Scientist: The target is a bacterial nucleotidyltransferase domain-containing protein: MKTQPTKAQQTNPGPGPADISPEEMEVYRASARRRRMVRLQEVEARYHRAWETARRAAALLKEKYGIRQVWVFGSLVRRERFHSRSDIDLAVPALDDKVWLRAVRDLLDLDPEFSIDLVELEHGSPSLRATVYEEGEEL

The starting binder is: MSPEERQKYLEELRQDFIELIGAMFRQKLISEEQKDRYIARQLEIAQTEDQVELIKALVKRDRQ

In silico complex, binder last:
């Protein structure tokens, strides 16, 4: 008597790509859909944390350095472009050199989860300024 | 410290900031565009401001 209860399992006709049953394919697809949903939920949570960090950065710039105008632009204001590796894009009017140096250092250290980019509008390209004015949100 | 030693030390502190930006790019913490813009801005500052006074402010902050 053979004690291997599933000898057919040991000799399964492993399906090639063309031989995968509809039922086996659906198990694979269901697993892929669940993984995608988890990733989407994680990106959504990260998006809300990114906005919290952007507001913290703007508050720092305003309170510590007296910067009067801070805009967020880029993927934070265009949600469909926000993904798991998206950074935070901030724009300000041109800064005094001492202020710029200190502000950039503070922002580079502010939150280990997010890269914060600080752009001075007057030093940016015309297309950058148009993007900020057309799509940016003032904080 | 002699004037020459002071000047070299202050230049080294400015270079430390540029090297930080380069290191962050190599570690993928900032984009190439952000790296290039920040390095260019720092070099522009060195050409248009009293380097001694600006570097003193950076040194004072680093010691705090």
């Amino acid at each position: 008597m053979k004690t291997q209860p599933t000898k057919a399992q040991q000799t399964n006709p492993g399906p090639g790509p063309a031989d995968i049953s509809p039922e086996e394919m659906e198990v694979y697809r269901a697993s892929a859909r669940r993984r995608r949903m988890v990733r989407l939920q994680e990106v959504e949570a990260r998006y809300h944390r990114a906005w919290e960090t952007a507001r913290r950065a703007a508050a720092l710039l305003k309170e510590k350095y007296g910067i009067r105008q801070v805009w967020v632009f880029g993927s934070l204001v265009r949600r469909e472009r926000f993904h798991s590796r998206s950074d935070i894009d901030l724009a300000v009017p041109a800064l005094d050199d001492k202020v710029w140096l200190r502000a950039v250092r503070d922002l580079l250290d502010l939150d280990p989860e997010f890269s914060i980019d600080l752009v001075e509008l007057e030093h940016g390209s015309p297309s950058l300024r148009a993007t900020v004015y057309e799509e940016g949100e003032e904080l | 410290m002699s004037p020459e030693e002071r000047q070299k030390y202050l230049e080294e502190l400015r270079q430390d900031f540029i090297e930080l930006i380069g290191a962050m790019f190599r570690q993928k913490l900032i984009s190439e565009e952000q790296k290039d813009r920040y390095i260019a801005r720092q070099l522009e500052i060195a050409q248009t401001e009293d380097q001694v006074e600006l570097i003193k402010a950076l040194v004072k902050r680093d010691r705090q």

All structures and outcomes here are computed rather than measured, so they may be mistaken.

What does Tyr38→Glu do in the binder's second helix?

Colleague: The starting binder has no reliable placement on the target, so Tyr38 has no assignable partners. The variant scores below it and is equally hard to place.

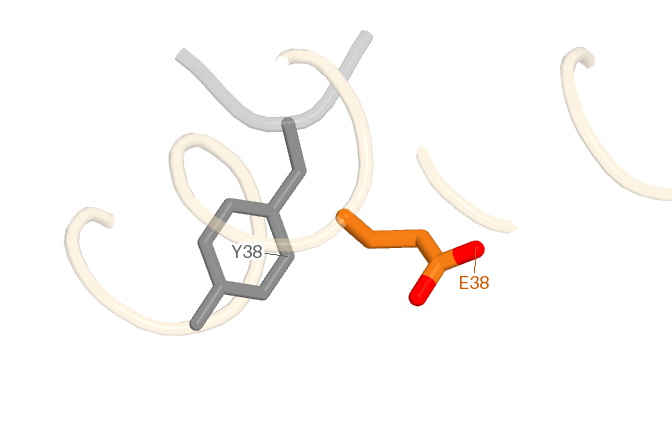
Tyr38→Glu, old side chain gray and new orange, with the old binder overlaid on the new pose and no target residues (otherwise blue) in range. Dashes in these pictures mark polar contacts in a single prediction; only those that persist from model to model count as bonds in the text.

Scientist: And Met24→Ile, in the first helix?

Colleague: Methionine's partners are unknown too. This is a predicted loss, with no dependable model of the complex to explain it.

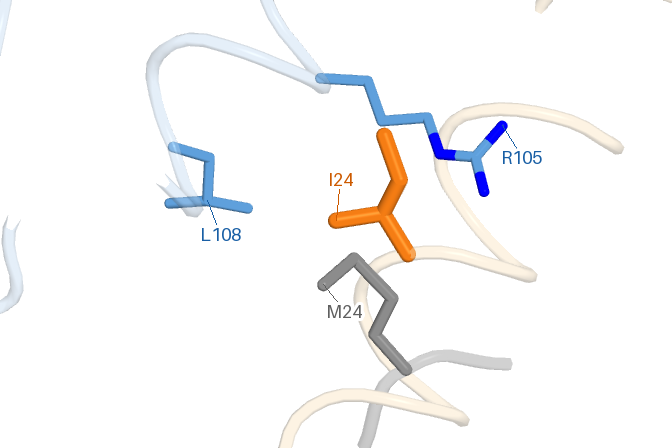
Met24→Ile, overlaid in the new pose, with target Arg105 and Leu108.

Scientist: What about Ile45→Val, in the second helix?

Colleague: Trimming this side chain by one carbon is predicted to weaken binding. Neither version docks convincingly.

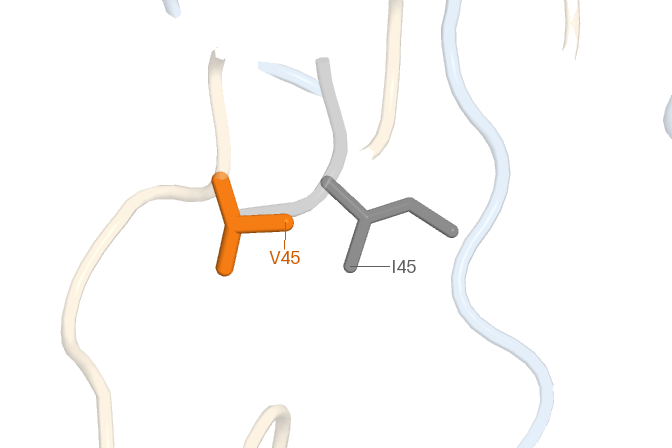
Ile45→Val, overlaid in the new pose, with no target residue nearby.

Scientist: Arg37→Lys keeps a positive charge on that helix. How does it fare?

Colleague: It scores below the starting binder. Lysine offers fewer hydrogen-bond donors, but with both placements uncertain, the cause stays open.

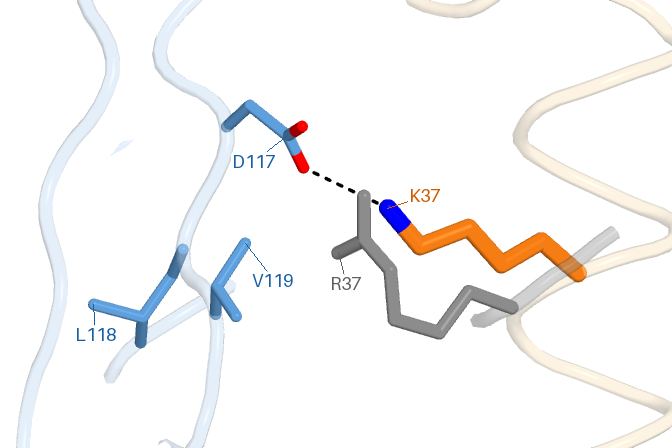
Arg37→Lys with target Asp117, Leu118 and Val119.

Scientist: And Arg41→Val, one turn along?

Colleague: Exchanging a long, charged side chain for a short, nonpolar one brings a predicted loss. No trustworthy contacts account for it.

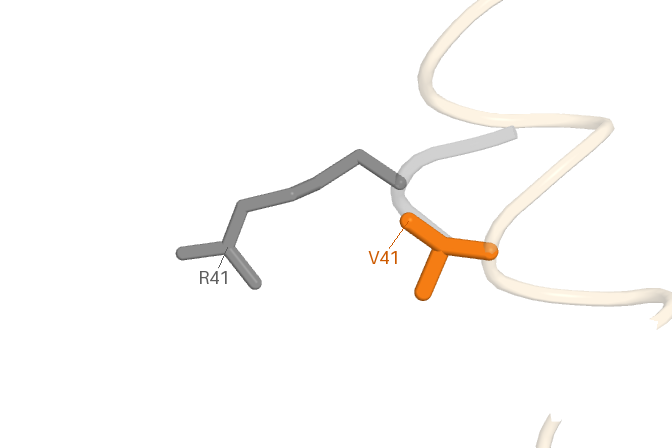
Arg41→Val, overlaid in the new pose, with no target residue nearby.

Scientist: What does Phe17→Glu do in the first helix?

Colleague: Putting an acid in place of the ring is predicted to weaken binding. The binder's position remains unresolved.

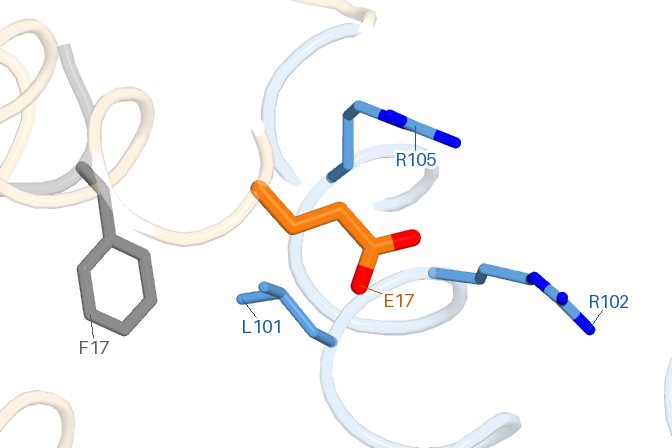
Phe17→Glu, overlaid in the new pose, with target Leu101, Arg102 and Arg105.

Scientist: Back in the second helix, how about Ile45→Leu?

Colleague: Like valine, leucine scores below isoleucine. Isoleucine's particular shape may matter, though no reliable complex confirms that.

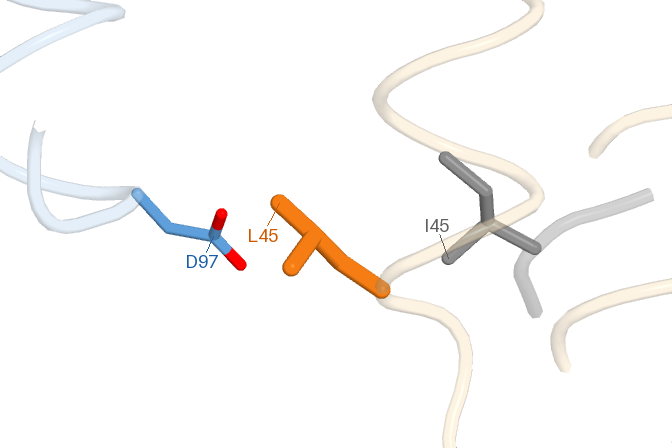
Ile45→Leu, overlaid in the new pose, with target Asp97.

Scientist: And Phe17→Ile?

Colleague: A predicted loss, again with uncertain docking. Since both a charged and a nonpolar replacement fall short, the ring itself may be useful.

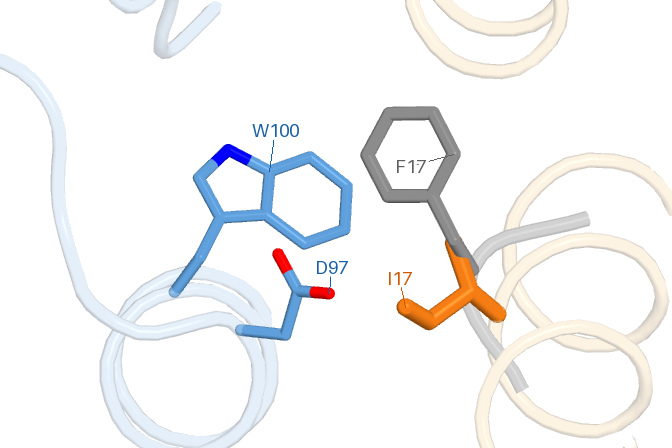
Phe17→Ile, overlaid in the new pose, with target Asp97 and Trp100.

Scientist: Lys56→Glu reverses a charge in the third helix. What follows?

Colleague: Lys56 has no assignable partners. The variant scores above the start and becomes the parent sequence, the basis for further substitutions. The binder can now be placed, yet Glu56 makes no lasting contact with the target, so its effect may be indirect.

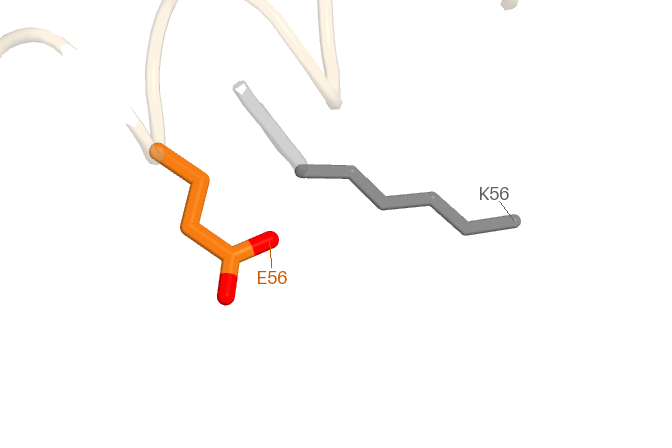
Lys56→Glu, overlaid in the new pose, with no target residue nearby.

Scientist: What about Gln42→Met, in the second helix?

Colleague: Gln42 only grazes target Trp100. With methionine the modelled interface improves, and the substitution is kept. Met42 rests against target Leu101, and a flexible, nonpolar side chain probably suits that hydrophobic patch better than a polar amide.

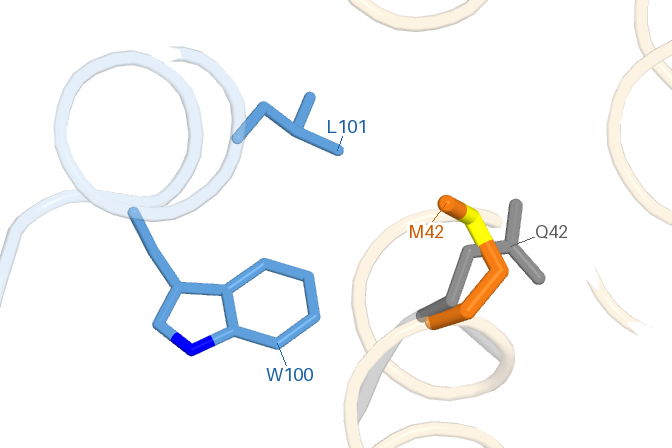
Gln42→Met with target Trp100 and Leu101.

Scientist: The next step is Leu29→Thr, in the loop between the first two helices.

Colleague: Leu29 hydrogen-bonds through its backbone to target Ser115. The substitution gives a large predicted gain and joins the parent sequence. Threonine's hydroxyl bonds to the backbone of Ser115, and the binder shifts. Its Tyr9 and Glu12 engage target Lys98, by packing and a salt bridge respectively, and its Asp16 meets target Leu101, while its Leu54 leaves both. The hydroxyl may anchor the loop in a way that brings the first helix into play.

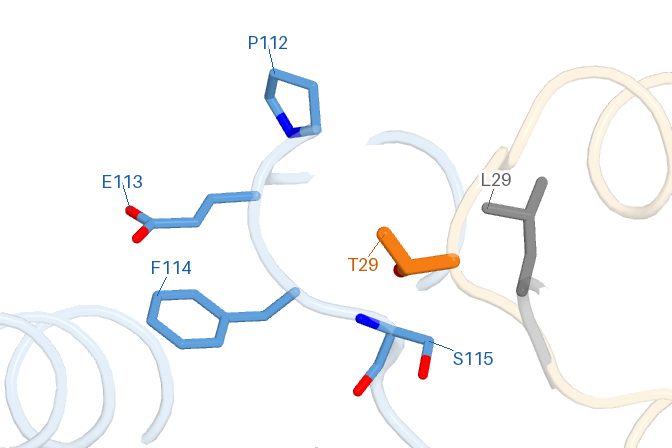
Leu29→Thr with target Pro112, Glu113, Phe114 and Ser115.

Scientist: What happens with Asp16→Gly, in the first helix?

Colleague: Asp16 lies against target Leu101 and Arg102, forming a salt bridge with the arginine. The modelled interface deteriorates sharply. Glycine holds no steady contact, and the binder moves: its Tyr9 and Glu12 leave target Lys98, while its Leu58 and Arg61 reach target Arg105 and Asp109. Losing the charge pair probably loosens the first helix, and glycine's flexibility may add to that.

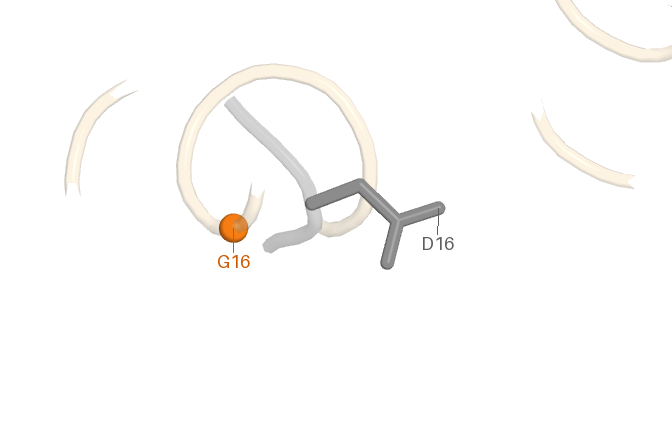
Asp16→Gly, overlaid in the new pose, with no target residue nearby.

Scientist: And Arg41→Gln?

Colleague: In the parent sequence, Arg41 forms salt bridges with target Asp97 and Glu120 and leans on target Trp100 and His123. Glutamine is predicted to weaken binding greatly, and the binder no longer has a reliable placement. Neither glutamine nor the earlier valine can supply a positive charge between those acids, which may be what this position needs.

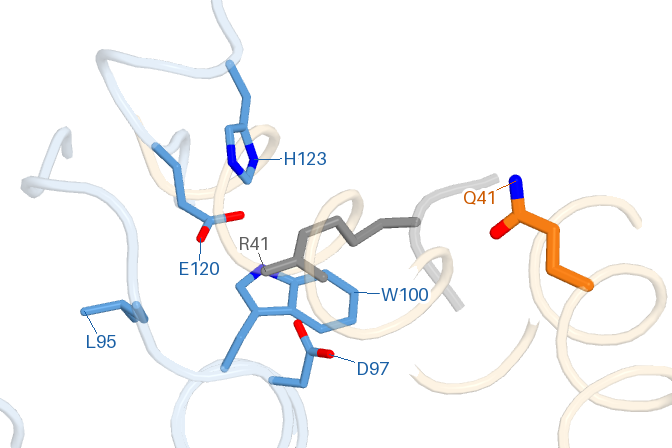
Arg41→Gln, overlaid in the parent's pose, with target Leu95, Asp97, Trp100, Glu120 and His123.

Scientist: Gln34→Asn shortens an amide in the second helix. What is the effect?

Colleague: Gln34 hydrogen-bonds to the backbone of target Ile116 and touches target Asp117. The variant scores about level with the parent sequence, which is retained. Asn34 still touches Asp117, and binder Tyr38 takes over the bond to Ile116. Binder Glu33 also no longer sits close to the like-charged Asp117. These changes plausibly offset the lost bond.

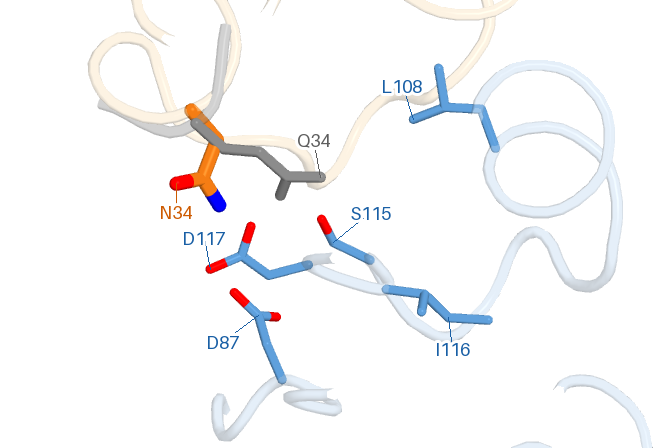
Gln34→Asn with target Asp87, Leu108, Ser115, Ile116 and Asp117.

Scientist: How about Glu19→Asn, in the first helix?

Colleague: Glu19 lies along target Arg105 and pairs with its charge. The predicted loss is large. Asn19 finds no stable partner, and the binder repositions, with its Asp50 taking target Lys98 from its Tyr9 and Glu12. A shorter, neutral side chain cannot make the salt bridge, which likely helps seat this helix.

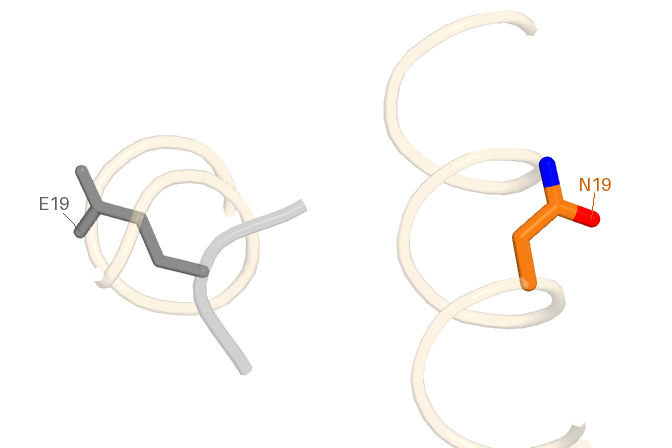
Glu19→Asn, overlaid in the new pose, with no target residue nearby.

Scientist: What does Tyr38→Trp do?

Colleague: Tyr38 nestles among target Trp100, Val104 and Leu108 and hydrogen-bonds to the backbone of target Leu118. The variant scores far below the parent sequence. Tryptophan keeps those contacts and even adds a hydrogen bond to target Asp117, but the binder shifts, and its Tyr9, Glu12 and Asp16 lose contacts with target Lys98 and Leu101. The bigger ring seems to fit only at the expense of the first helix.

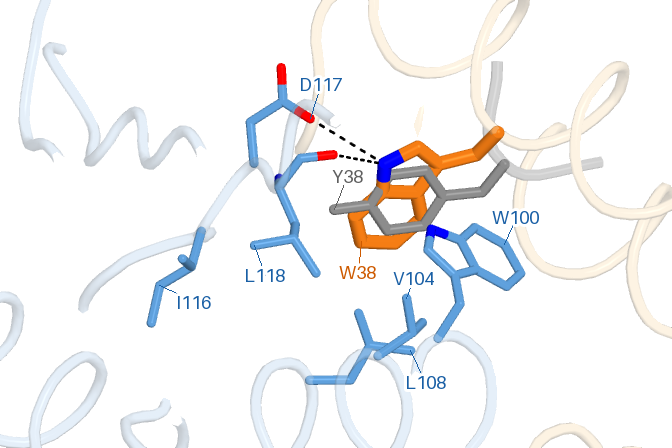
Tyr38→Trp with target Trp100, Val104, Leu108, Ile116, Asp117 and Leu118.

Scientist: And Leu20→Met, in the first helix?

Colleague: Leu20 is tucked against target Trp100, Leu101, Val104 and Arg105. With methionine, the modelled interface deteriorates markedly. Met20 merely brushes target Leu108, and the binder trades first-helix contacts for ones through its Leu54 and Leu58. Both side chains are hydrophobic, so leucine's branched shape is probably what fits.

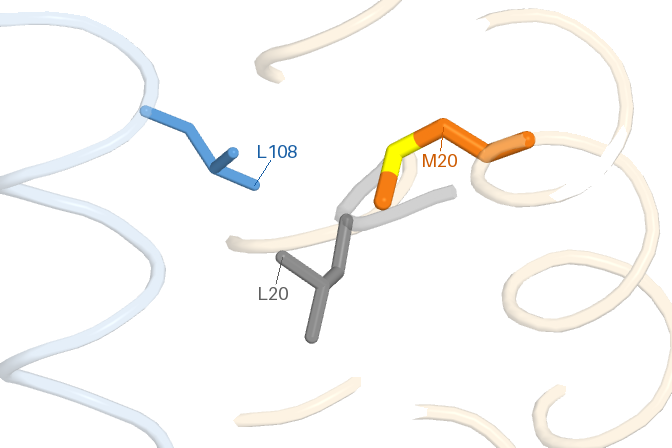
Leu20→Met, overlaid in the new pose, with target Leu108.

Scientist: Which design comes out best overall?

Colleague: Leu29→Thr + Gln42→Met + Lys56→Glu, which scores far above the start and has a confidently predicted interface: MSPEERQKYLEELRQDFIELIGAMFRQKTISEEQKDRYIARMLEIAQTEDQVELIEALVKRDRQ

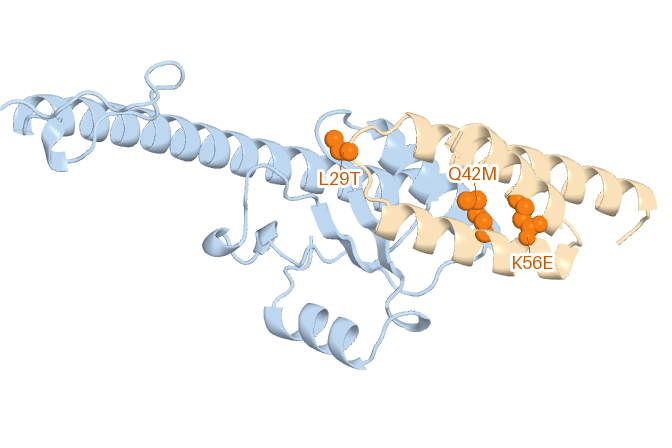
The final complex, target pale blue and binder pale orange, with Leu29→Thr + Gln42→Met + Lys56→Glu as orange spheres.

Scientist: So what does this target want from a binder?

Colleague: The predictions favor a hydrophobic center ringed by matched charges. The target helix bearing Trp100, Leu101, Val104 and Leu108 is covered by binder Leu20 and Tyr38, supported by Phe17, Met24, Met42 and Ile45.

Around it, they favor acids at binder positions 12, 16 and 19, facing target Lys98, Arg102 and Arg105. Arginines at binder positions 26 and 37 meet target Asp109 and Asp117, and one at 41 bridges target Asp97 and Glu120. Polar side chains on binder Gln27, Thr29 and Gln34 bond to the target's backbone from Phe114 to Ile116, with asparagine tolerated at 34.

The predictions argue against removing the charges at 16, 19 or 41, enlarging or acidifying Tyr38, and assuming that similar hydrophobic residues are interchangeable, especially at Leu20. Even an added contact can come with a predicted loss when the binder's first helix is displaced.